# Tuning a minibinder against the Sigma D regulator

The target is the Sigma D regulator from the Alteromonas/Salinimonas group: MLNKLEQLQDKWGGHSATIDHWLQARQQLLIQYCELIGLRQTAPCLPEQHQVTQFCNLLMDYLSAGHFEVYDILVSDDNRGTALKHDVYPQLARITDEALSFNDAFATELQVADSSRFDQQLAALGETLEDRFALEDRLINHMLEQHGAQSIQQAQQAKTD

The starting design is a 79-residue minibinder: MSRFLEYYSREQLERFERRFFERQLQKFEEALERGEPPERLWEIERQGFRVYLIFQAFGLDSAHEVKRRFFDRVLERDA

Predicted starting complex, target first:
């Protein structure tokens, strides 16, 4: 299993780097989300504006990398890939709109009167991100299945020669 | 190129484009202030130009001020 993943990474070198950077952005986004949630659970006041702005910036960067650099790499140009796009992309677009609304509300200004609204929308965003990651993981699994199937076919052809 | 934009309303696309270029301009200016390597600056510029072309091909006519500011800032660095 590790050897197959390492072989895929070597074969897809340029795309592998793009996907790795994108997944690193996902990890950083989750770390920042957890820090914000933890501060809200332990502090009686709103987080500082720069903490919320940093999170919103990571969120924007993650959304942009997925939409404009990664998703089309993950999905093949065949009937399976087209069907997956039709199932997944509308849901990703809806979820992206929810994330952009969070950024519009909080990225530049967070008021004391917004405490309850911020907490509610931050919690809702966490659920939204989990849904997004599950959809994106379906795209990732599609790519891994495509590549794994190709490697098995090539190994089988070599055996019959 | 990208078929994702077909799933958005026009209002959603205009918001996405504005936020994207506001963020790209911010990233470019911060990278310059920190003295980051030219490769990082080229990456930010390339992503901005690629996304500009994607939205332009989709027929979106919005976010003119922030797009102009981003590309003007990039051209200042190249001069």
């Amino acid at each position: 299993m590790l050897n197959k993943l390492e072989q895929l990474q070597d074969k897809w070198g340029g795309h592998s780097a793009t996907i790795d950077h994108w997944l690193q952005a996902r990890q950083q986004l989750l770390i920042q989300y957890c820090e914000l949630i933890g501060l809200r659970q332990t502090a009686p006041c709103l987080p500082e504006q720069h903490q919320v702005t940093q999170f919103c910036n990571l969120l924007m960067d993650y959304l942009s990398a997925g939409h404009f650099e990664v998703y089309d790499i993950l999905v093949s140009d065949d009937n399976r890939g087209t069907a997956l796009k039709h199932d997944v992309y509308p849901q990703l677009a809806r979820i992206t709109d929810e994330a952009l609304s969070f950024n519009d509300a909080f990225a530049t200004e967070l008021q004391v009167a917004d405490s309850s609204r911020f907490d509610q929308q931050l919690a809702a965003l966490g659920e939204t991100l989990e849904d997004r990651f599950a959809l994106e993981d379906r795209l990732i699994n599609h790519m891994l299945e495509q590549h794994g199937a190709q490697s098995i076919q090539q190994a089988q052809q070599a055996k019959t020669d | 190129m990208s078929r994702f934009l077909e799933y958005y309303s026009r209002e959603q696309l205009e918001r996405f484009e504005r936020r994207f270029f506001e963020r790209q301009l911010q990233k470019f200016e911060e990278a310059l202030e920190r003295g980051e390597p030219p490769e990082r600056l080229w990456e930010i510029e390339r992503q901005g130009f690629r996304v500009y072309l994607i939205f332009q091909a989709f027929g979106l006519d919005s976010a003119h001020e922030v797009k102009r500011r981003f590309f003007d800032r990039v051209l200042e660095r190249d001069a």

The site lies on the target's helices. It offers nonpolar and aromatic side chains, including M60, F68, Y89, A93 and L100, among acidic ones such as D61, E69, D97 and D104. The binder meets it with helices 1, 2 and 3 and a loop. Nothing here is measured: structures and outcomes alike come from computation.

Substitutions are always in the binder, and each design is built from and compared with the best design so far.

## F4D + Y8F + R19L + K27E

Would this variant bind better or worse than the starting design? Far worse, by prediction, and it is dropped. The model cannot place it reliably, so only the old contacts can guide us. Binder F4 rests against target H67, Y71 and Y89, while Y8 hydrogen-bonds to target H67 and T96. Binder R19 and K27 pair with target D104 and D61. Introducing acids at an aromatic patch and opposite D61 could be costly, but no single substitution can be blamed.

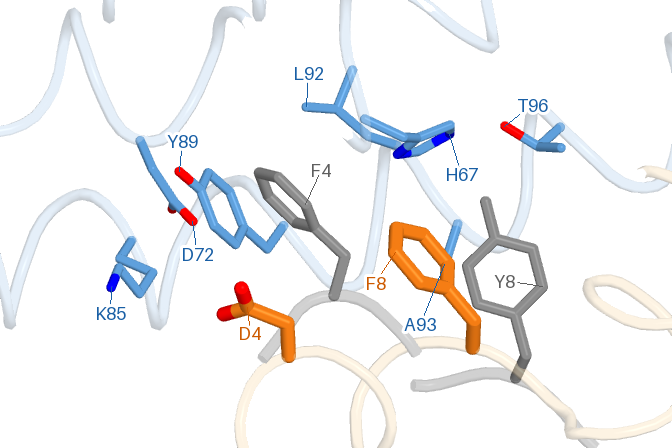
Y8F and F4D near target H67, Y89 and T96, with old side chains gray, new ones orange and target residues blue. Dashes in these pictures mark polar contacts in a single prediction; some don't hold up in repeat predictions, and the text doesn't count them.

## R19L

What does R19L alone do to binding? It enhances predicted binding and is carried forward. In helix 2, the arginine lies against target M60, forms a salt bridge with D104 and hydrogen-bonds to the backbone of N103. Leucine gives up those polar bonds, stays against M60 and D104, and adds L100. Filling this partly nonpolar spot seems to be worth more than pairing charges.

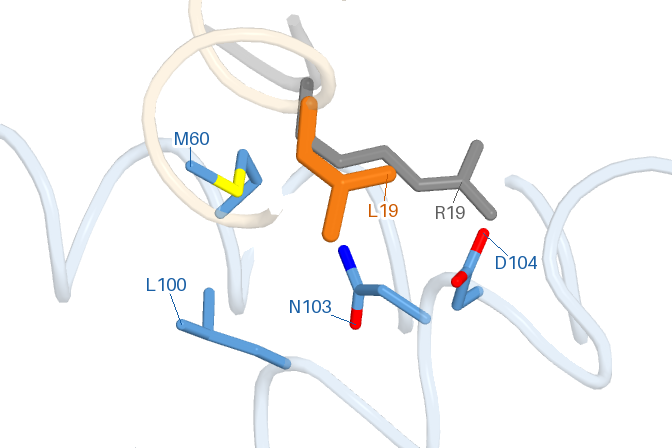
R19L with target M60, L100, N103 and D104.

## Y7V

How does Y7V bind compared with the best design so far? Much more weakly, in the model, so tyrosine stays. Its ring in helix 1 packs against target Y89 and P90, whereas valine touches P90 and A93 and misses Y89. The bonds from binder Y8 to target T96 and binder R15 to target D104 also vanish, suggesting that the change disturbs more than its own neighborhood.

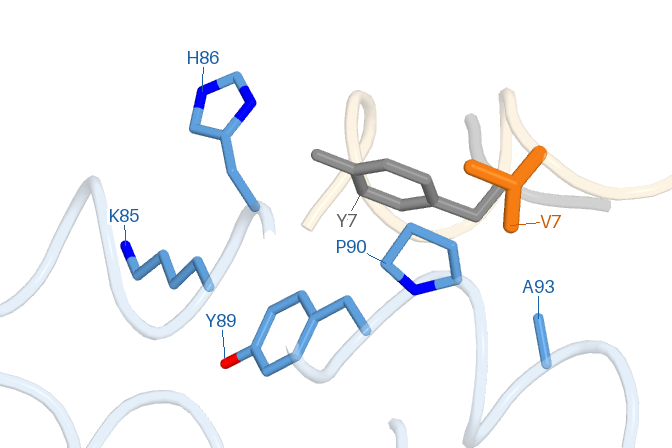
Y7V with target Y89, P90 and A93.

## L19V

Would L19V bind better or worse? The prediction is far worse, and leucine remains. Valine still touches target M60 and L100 but no longer reaches D104. Binder F16 and R23 also lose target M60, and binder L5 loses target F68. Being nonpolar is evidently not enough: valine is shorter and less suited to a helix, and probably fills the space poorly.

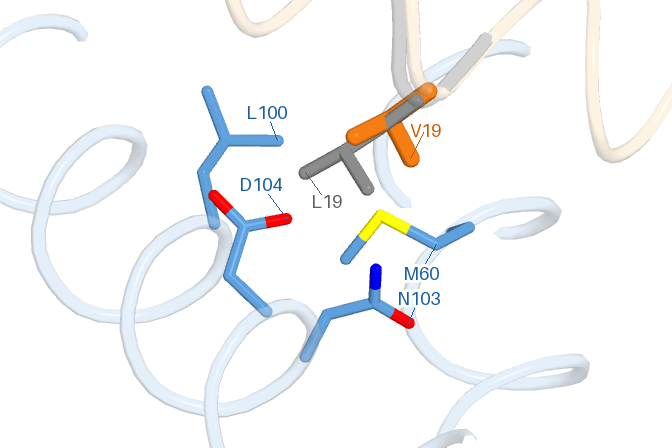
L19V with target M60, L100, N103 and D104.

## R3E + Y8L + Q47F + F58L

What do these substitutions do to binding? They improve it in the prediction, and all four are carried forward. Binder R3 has no lasting contact, while E3 forms a salt bridge with target K85, despite sitting near the like charge of D72. In the loop, L8 gives up the tyrosine's hydrogen bonds to target H67 and T96 and touches only A93. In helix 3, F47 trades a hydrogen bond to target E69 for packing against S64, F68 and E69. Position 58 stays off the interface.

Binder Q12 also gains a bond to the backbone of target A93, while R15 loses its pairing with target D97. Extra cover for F68 is a plausible benefit, but the credit belongs to the group.

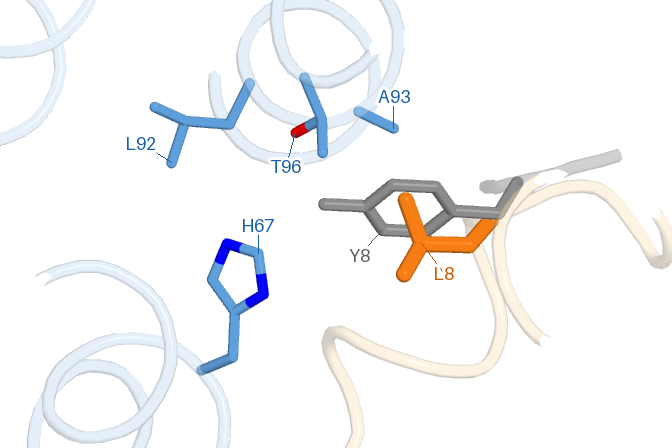
Y8L with target H67, L92, A93 and T96.

## Q12R

How does Q12R bind relative to the best design so far? It is predicted to bind much more weakly and is set aside. Glutamine in helix 2 hydrogen-bonds to target D97 and the backbone of A93. Arginine makes a salt bridge with D97 but loses the backbone bond. The fit of the smaller amide appears to matter more than an opposite charge.

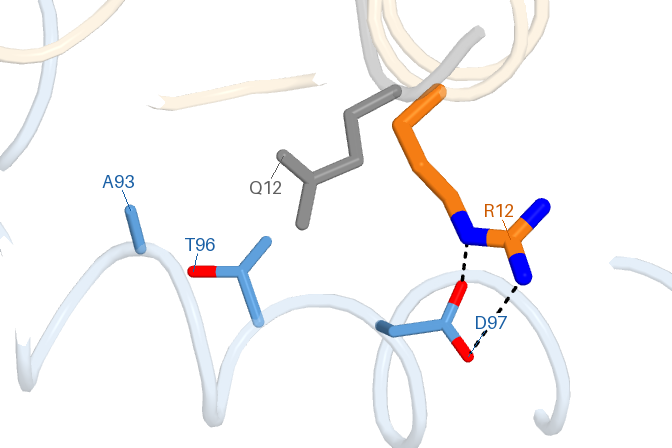
Q12R with target A93, T96 and D97.

## Y52R

Would Y52R bind better or worse? Far worse, according to the model, and it is not kept. Neither side chain at this helix 3 position holds a contact with the target, so direct contacts do not explain the result. Helix 2 contacts do shift: binder F16 exchanges target M60 for T96, and binder R18 loses its salt bridge with target D104. The tyrosine may support the binder's own fold.

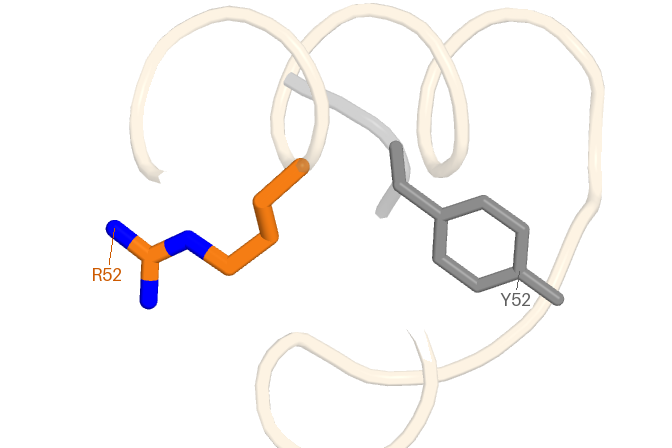
Y52R, with no target residue close enough to be drawn.

## L8A + Q12I + R18Y + V51N

What effect does this set have on binding? It sharply impairs predicted binding and is discarded. Binder A8 only grazes target A93. I12 still lies against target D97 but cannot make glutamine's hydrogen bonds, and Y18 loses the arginine's salt bridge with target D104. N51 keeps touching target F68, now with a polar group against the ring. Any of these could contribute.

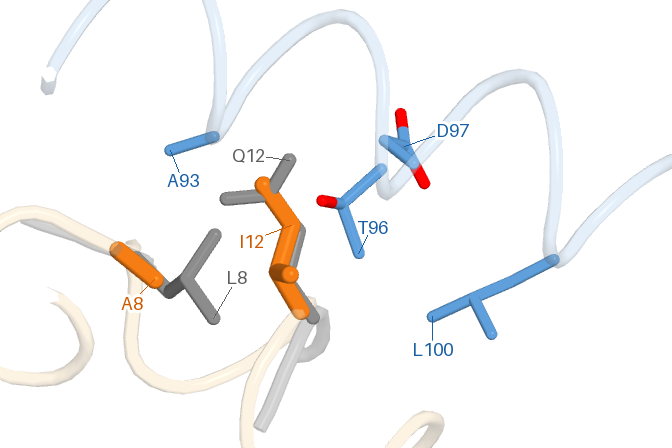
Q12I and L8A with target A93, T96 and D97.

## L5N + L19R + F20Y + R50I

How does this variant bind beside the best design so far? Far more weakly, by prediction, so nothing is kept. Binder N5 stays on target F68 and adds a hydrogen bond to the backbone of H67, while Y20 keeps the phenylalanine's contacts with target S64 and F68. R19 regains its salt bridge with target D104 but loses L100, undoing an earlier gain. I50 drops the arginine's bonds to target E69 and the F68 backbone, and binder F47 leaves F68. The losses at 19 and 50 are likely suspects, though neither is isolated here.

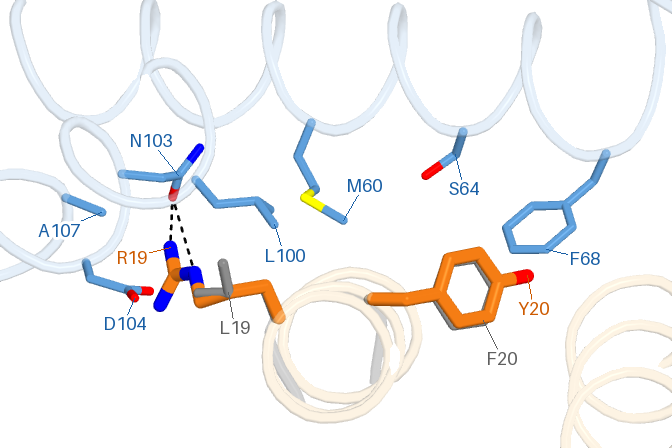
L19R and F20Y with target M60, S64, F68, L100 and D104.

## Y7G

Would Y7G bind better or worse? It is predicted to bind worse, and tyrosine stays. Glycine gives up the packing on target Y89 and P90 and merely brushes A93. Binder E3 loses its packing on target K85, and Q12 its bonds to target A93 and D97. The penalty is milder than valine's, though in a different background. Both results suggest that the large ring helps seat helix 1.

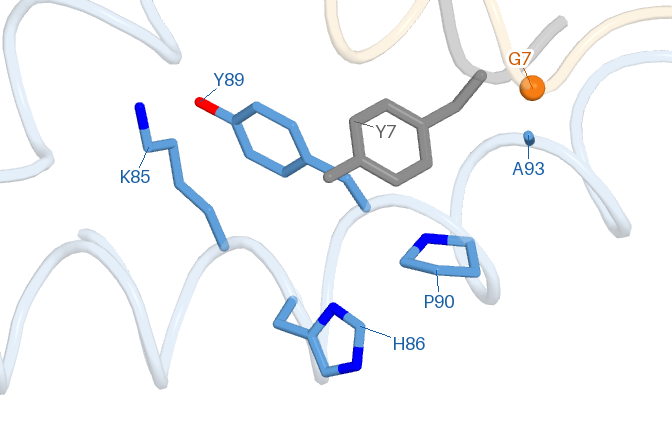
Y7G with target Y89, P90 and A93.

## F55L

What does F55L do to binding? It leaves predicted binding about the same and is not adopted. Both side chains pack against target F68 from helix 3, although binder F20 loses that contact in the variant. A smaller nonpolar residue appears sufficient here.

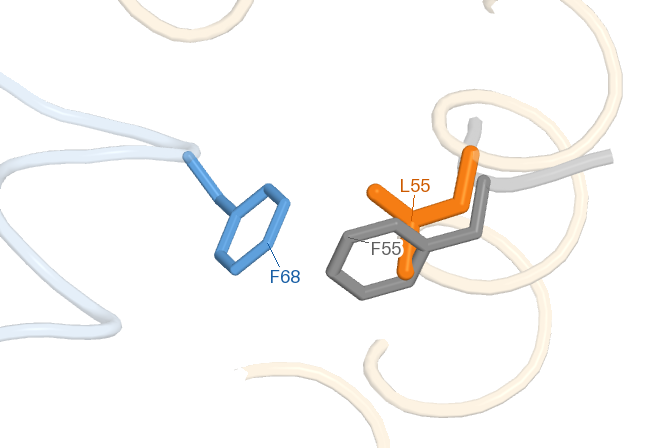
F55L with target F68.

## I54S

How does I54S bind compared with the best design so far? About equally well in the model, and isoleucine is retained. Serine scarcely reaches target F68, which isoleucine packs against, and binder F20 again loses the ring. With several other binder residues around F68, this helix 3 contact may be dispensable.

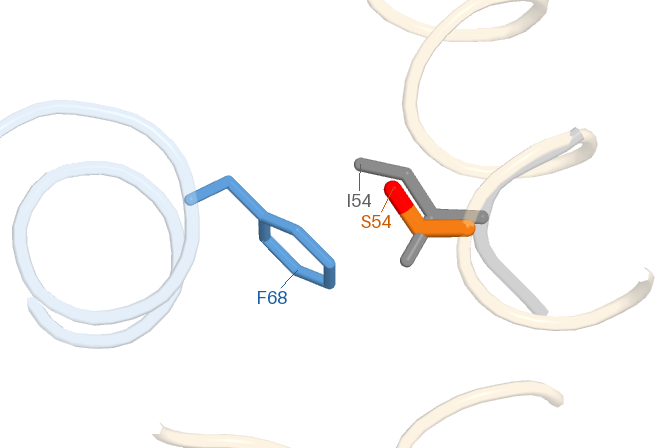
I54S with target F68.

## E3R + L19K + F47Q + H64E

Would this combination bind better or worse? The computed outcome is worse, and it is dropped. Binder R3 loses the salt bridge with target K85, and Q47 returns to a hydrogen bond with target E69 in place of broader packing. K19 bonds to target N103 and D104 but leaves L100, while binder R18 loses D104, perhaps displaced by the lysine. Binder position 64, in helix 4, stays off the interface. The decline fits a preference for nonpolar packing at 19 and 47 without proving it.

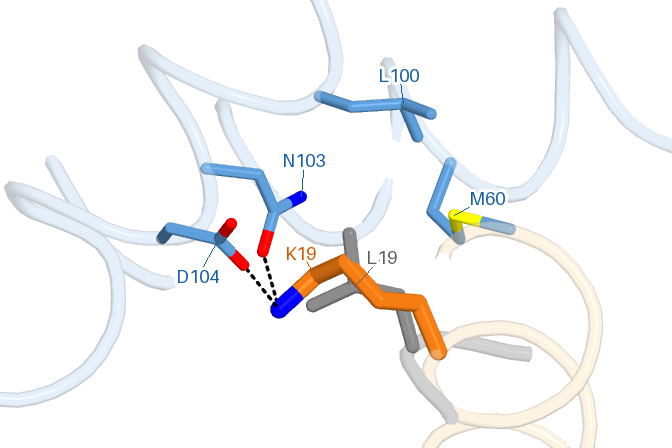
L19K with target M60, L100, N103 and D104.

## L60V

What does L60V do to binding? Predicted binding is essentially unchanged, and leucine stays. This binder loop position makes no lasting contact with the target in either form, so a modest change between nonpolar side chains probably has little to disturb.

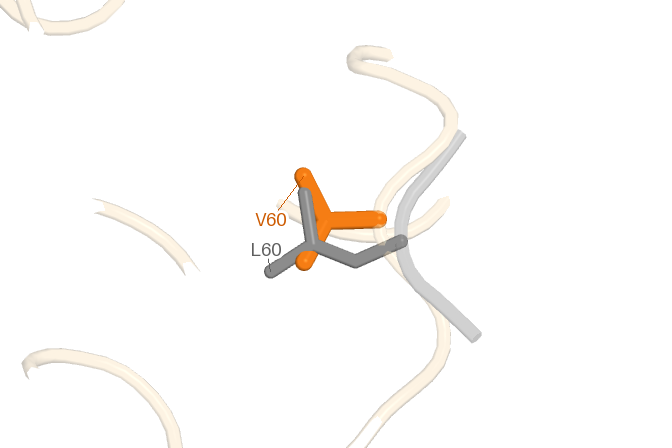
L60V, with no target residue near enough to be drawn.

## L8Y + L19K + L41F + D78E

How does this variant bind relative to the best design so far? Much more weakly, the model predicts, and it is not kept. Binder Y8 recovers its hydrogen bonds to target H67 and T96. K19 again bonds to target N103 and D104 while leaving L100, and binder R18 again loses D104. Positions 41 and 78, in helices 3 and 4, do not engage the target. Added polar bonds do not guarantee improvement, but the cost cannot be assigned to one substitution.

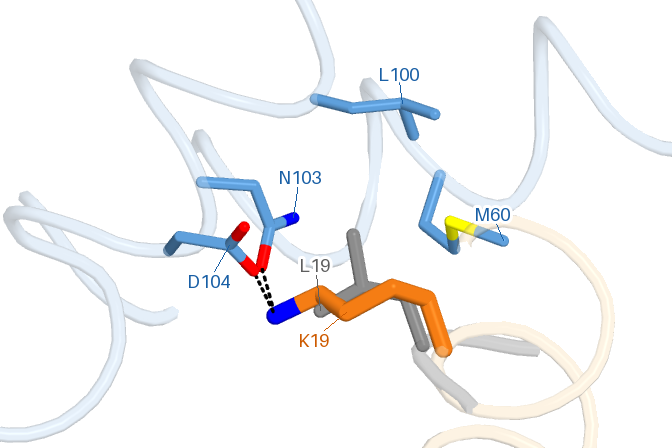
L19K with target M60, L100, N103 and D104.

## R15P

Would R15P bind better or worse? Far worse in the prediction, so arginine remains. No reliable placement emerges for the variant. The arginine packs against target L100, hydrogen-bonds to S101 and pairs with D104. Proline cannot make those polar bonds and lacks the backbone hydrogen that a helix needs, so it may also distort helix 2.

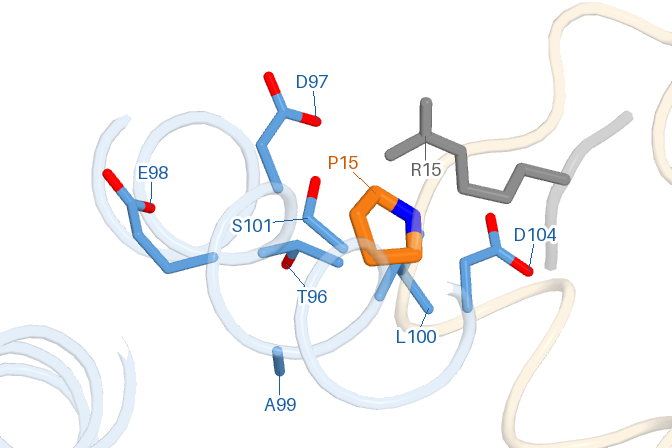
R15P laid onto the earlier design's pose, with target D97, L100, S101 and D104.

## E3Q

What does E3Q do to binding? It makes little predicted difference, and glutamate is retained. Glutamine replaces the salt bridge to target K85 with a hydrogen bond, removes the like charge near target D72 and adds a backbone hydrogen bond there. These effects may cancel, and a negative charge appears optional.

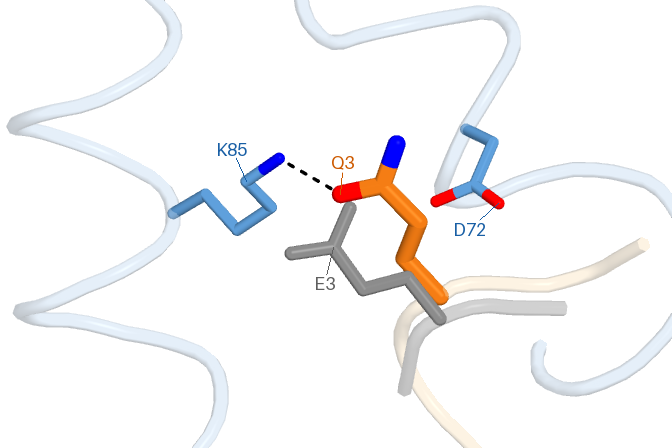
E3Q with target D72 and K85.

## The best design overall

The best design carries R3E + Y8L + R19L + Q47F + F58L. It is predicted to bind far better than the start, with a confidently modelled interface.

Its sequence is: MSEFLEYLSREQLERFERLFFERQLQKFEEALERGEPPERLWEIERFGFRVYLIFQALGLDSAHEVKRRFFDRVLERDA

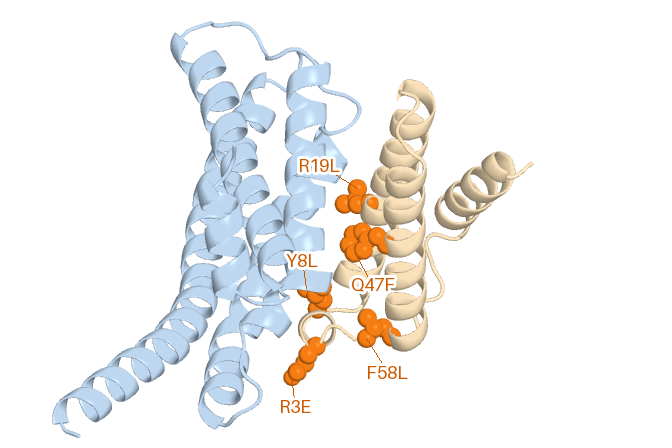
The final complex, with the target pale blue, the binder pale orange and side chains that differ from the start as orange spheres.

## What this target wants from a binder

The predictions favor well-fitted nonpolar packing supported by specific polar bonds. The clearest preferences are binder Y7 against target Y89 and P90, Q12 bonding to target D97 and the A93 backbone, and L19 against target M60 and L100. Binder F4 and F16 make broad aromatic contacts, though neither is tested alone. Arginines at 15, 18, 23 and 50 and lysine at 27 complement the target's acids.

Target F68 is surrounded by mostly nonpolar side chains, including binder F47, which arrives as part of a group. Leucine at binder 55 or serine at 54 is tolerated there, and position 3 accepts glutamate or glutamine beside target K85.

The predictions argue against shrinking binder 7 or 19, placing a positive charge at 12 or 19 just because an acid is near, and putting proline at 15. They also favor keeping Y52, which seems to matter without touching the target.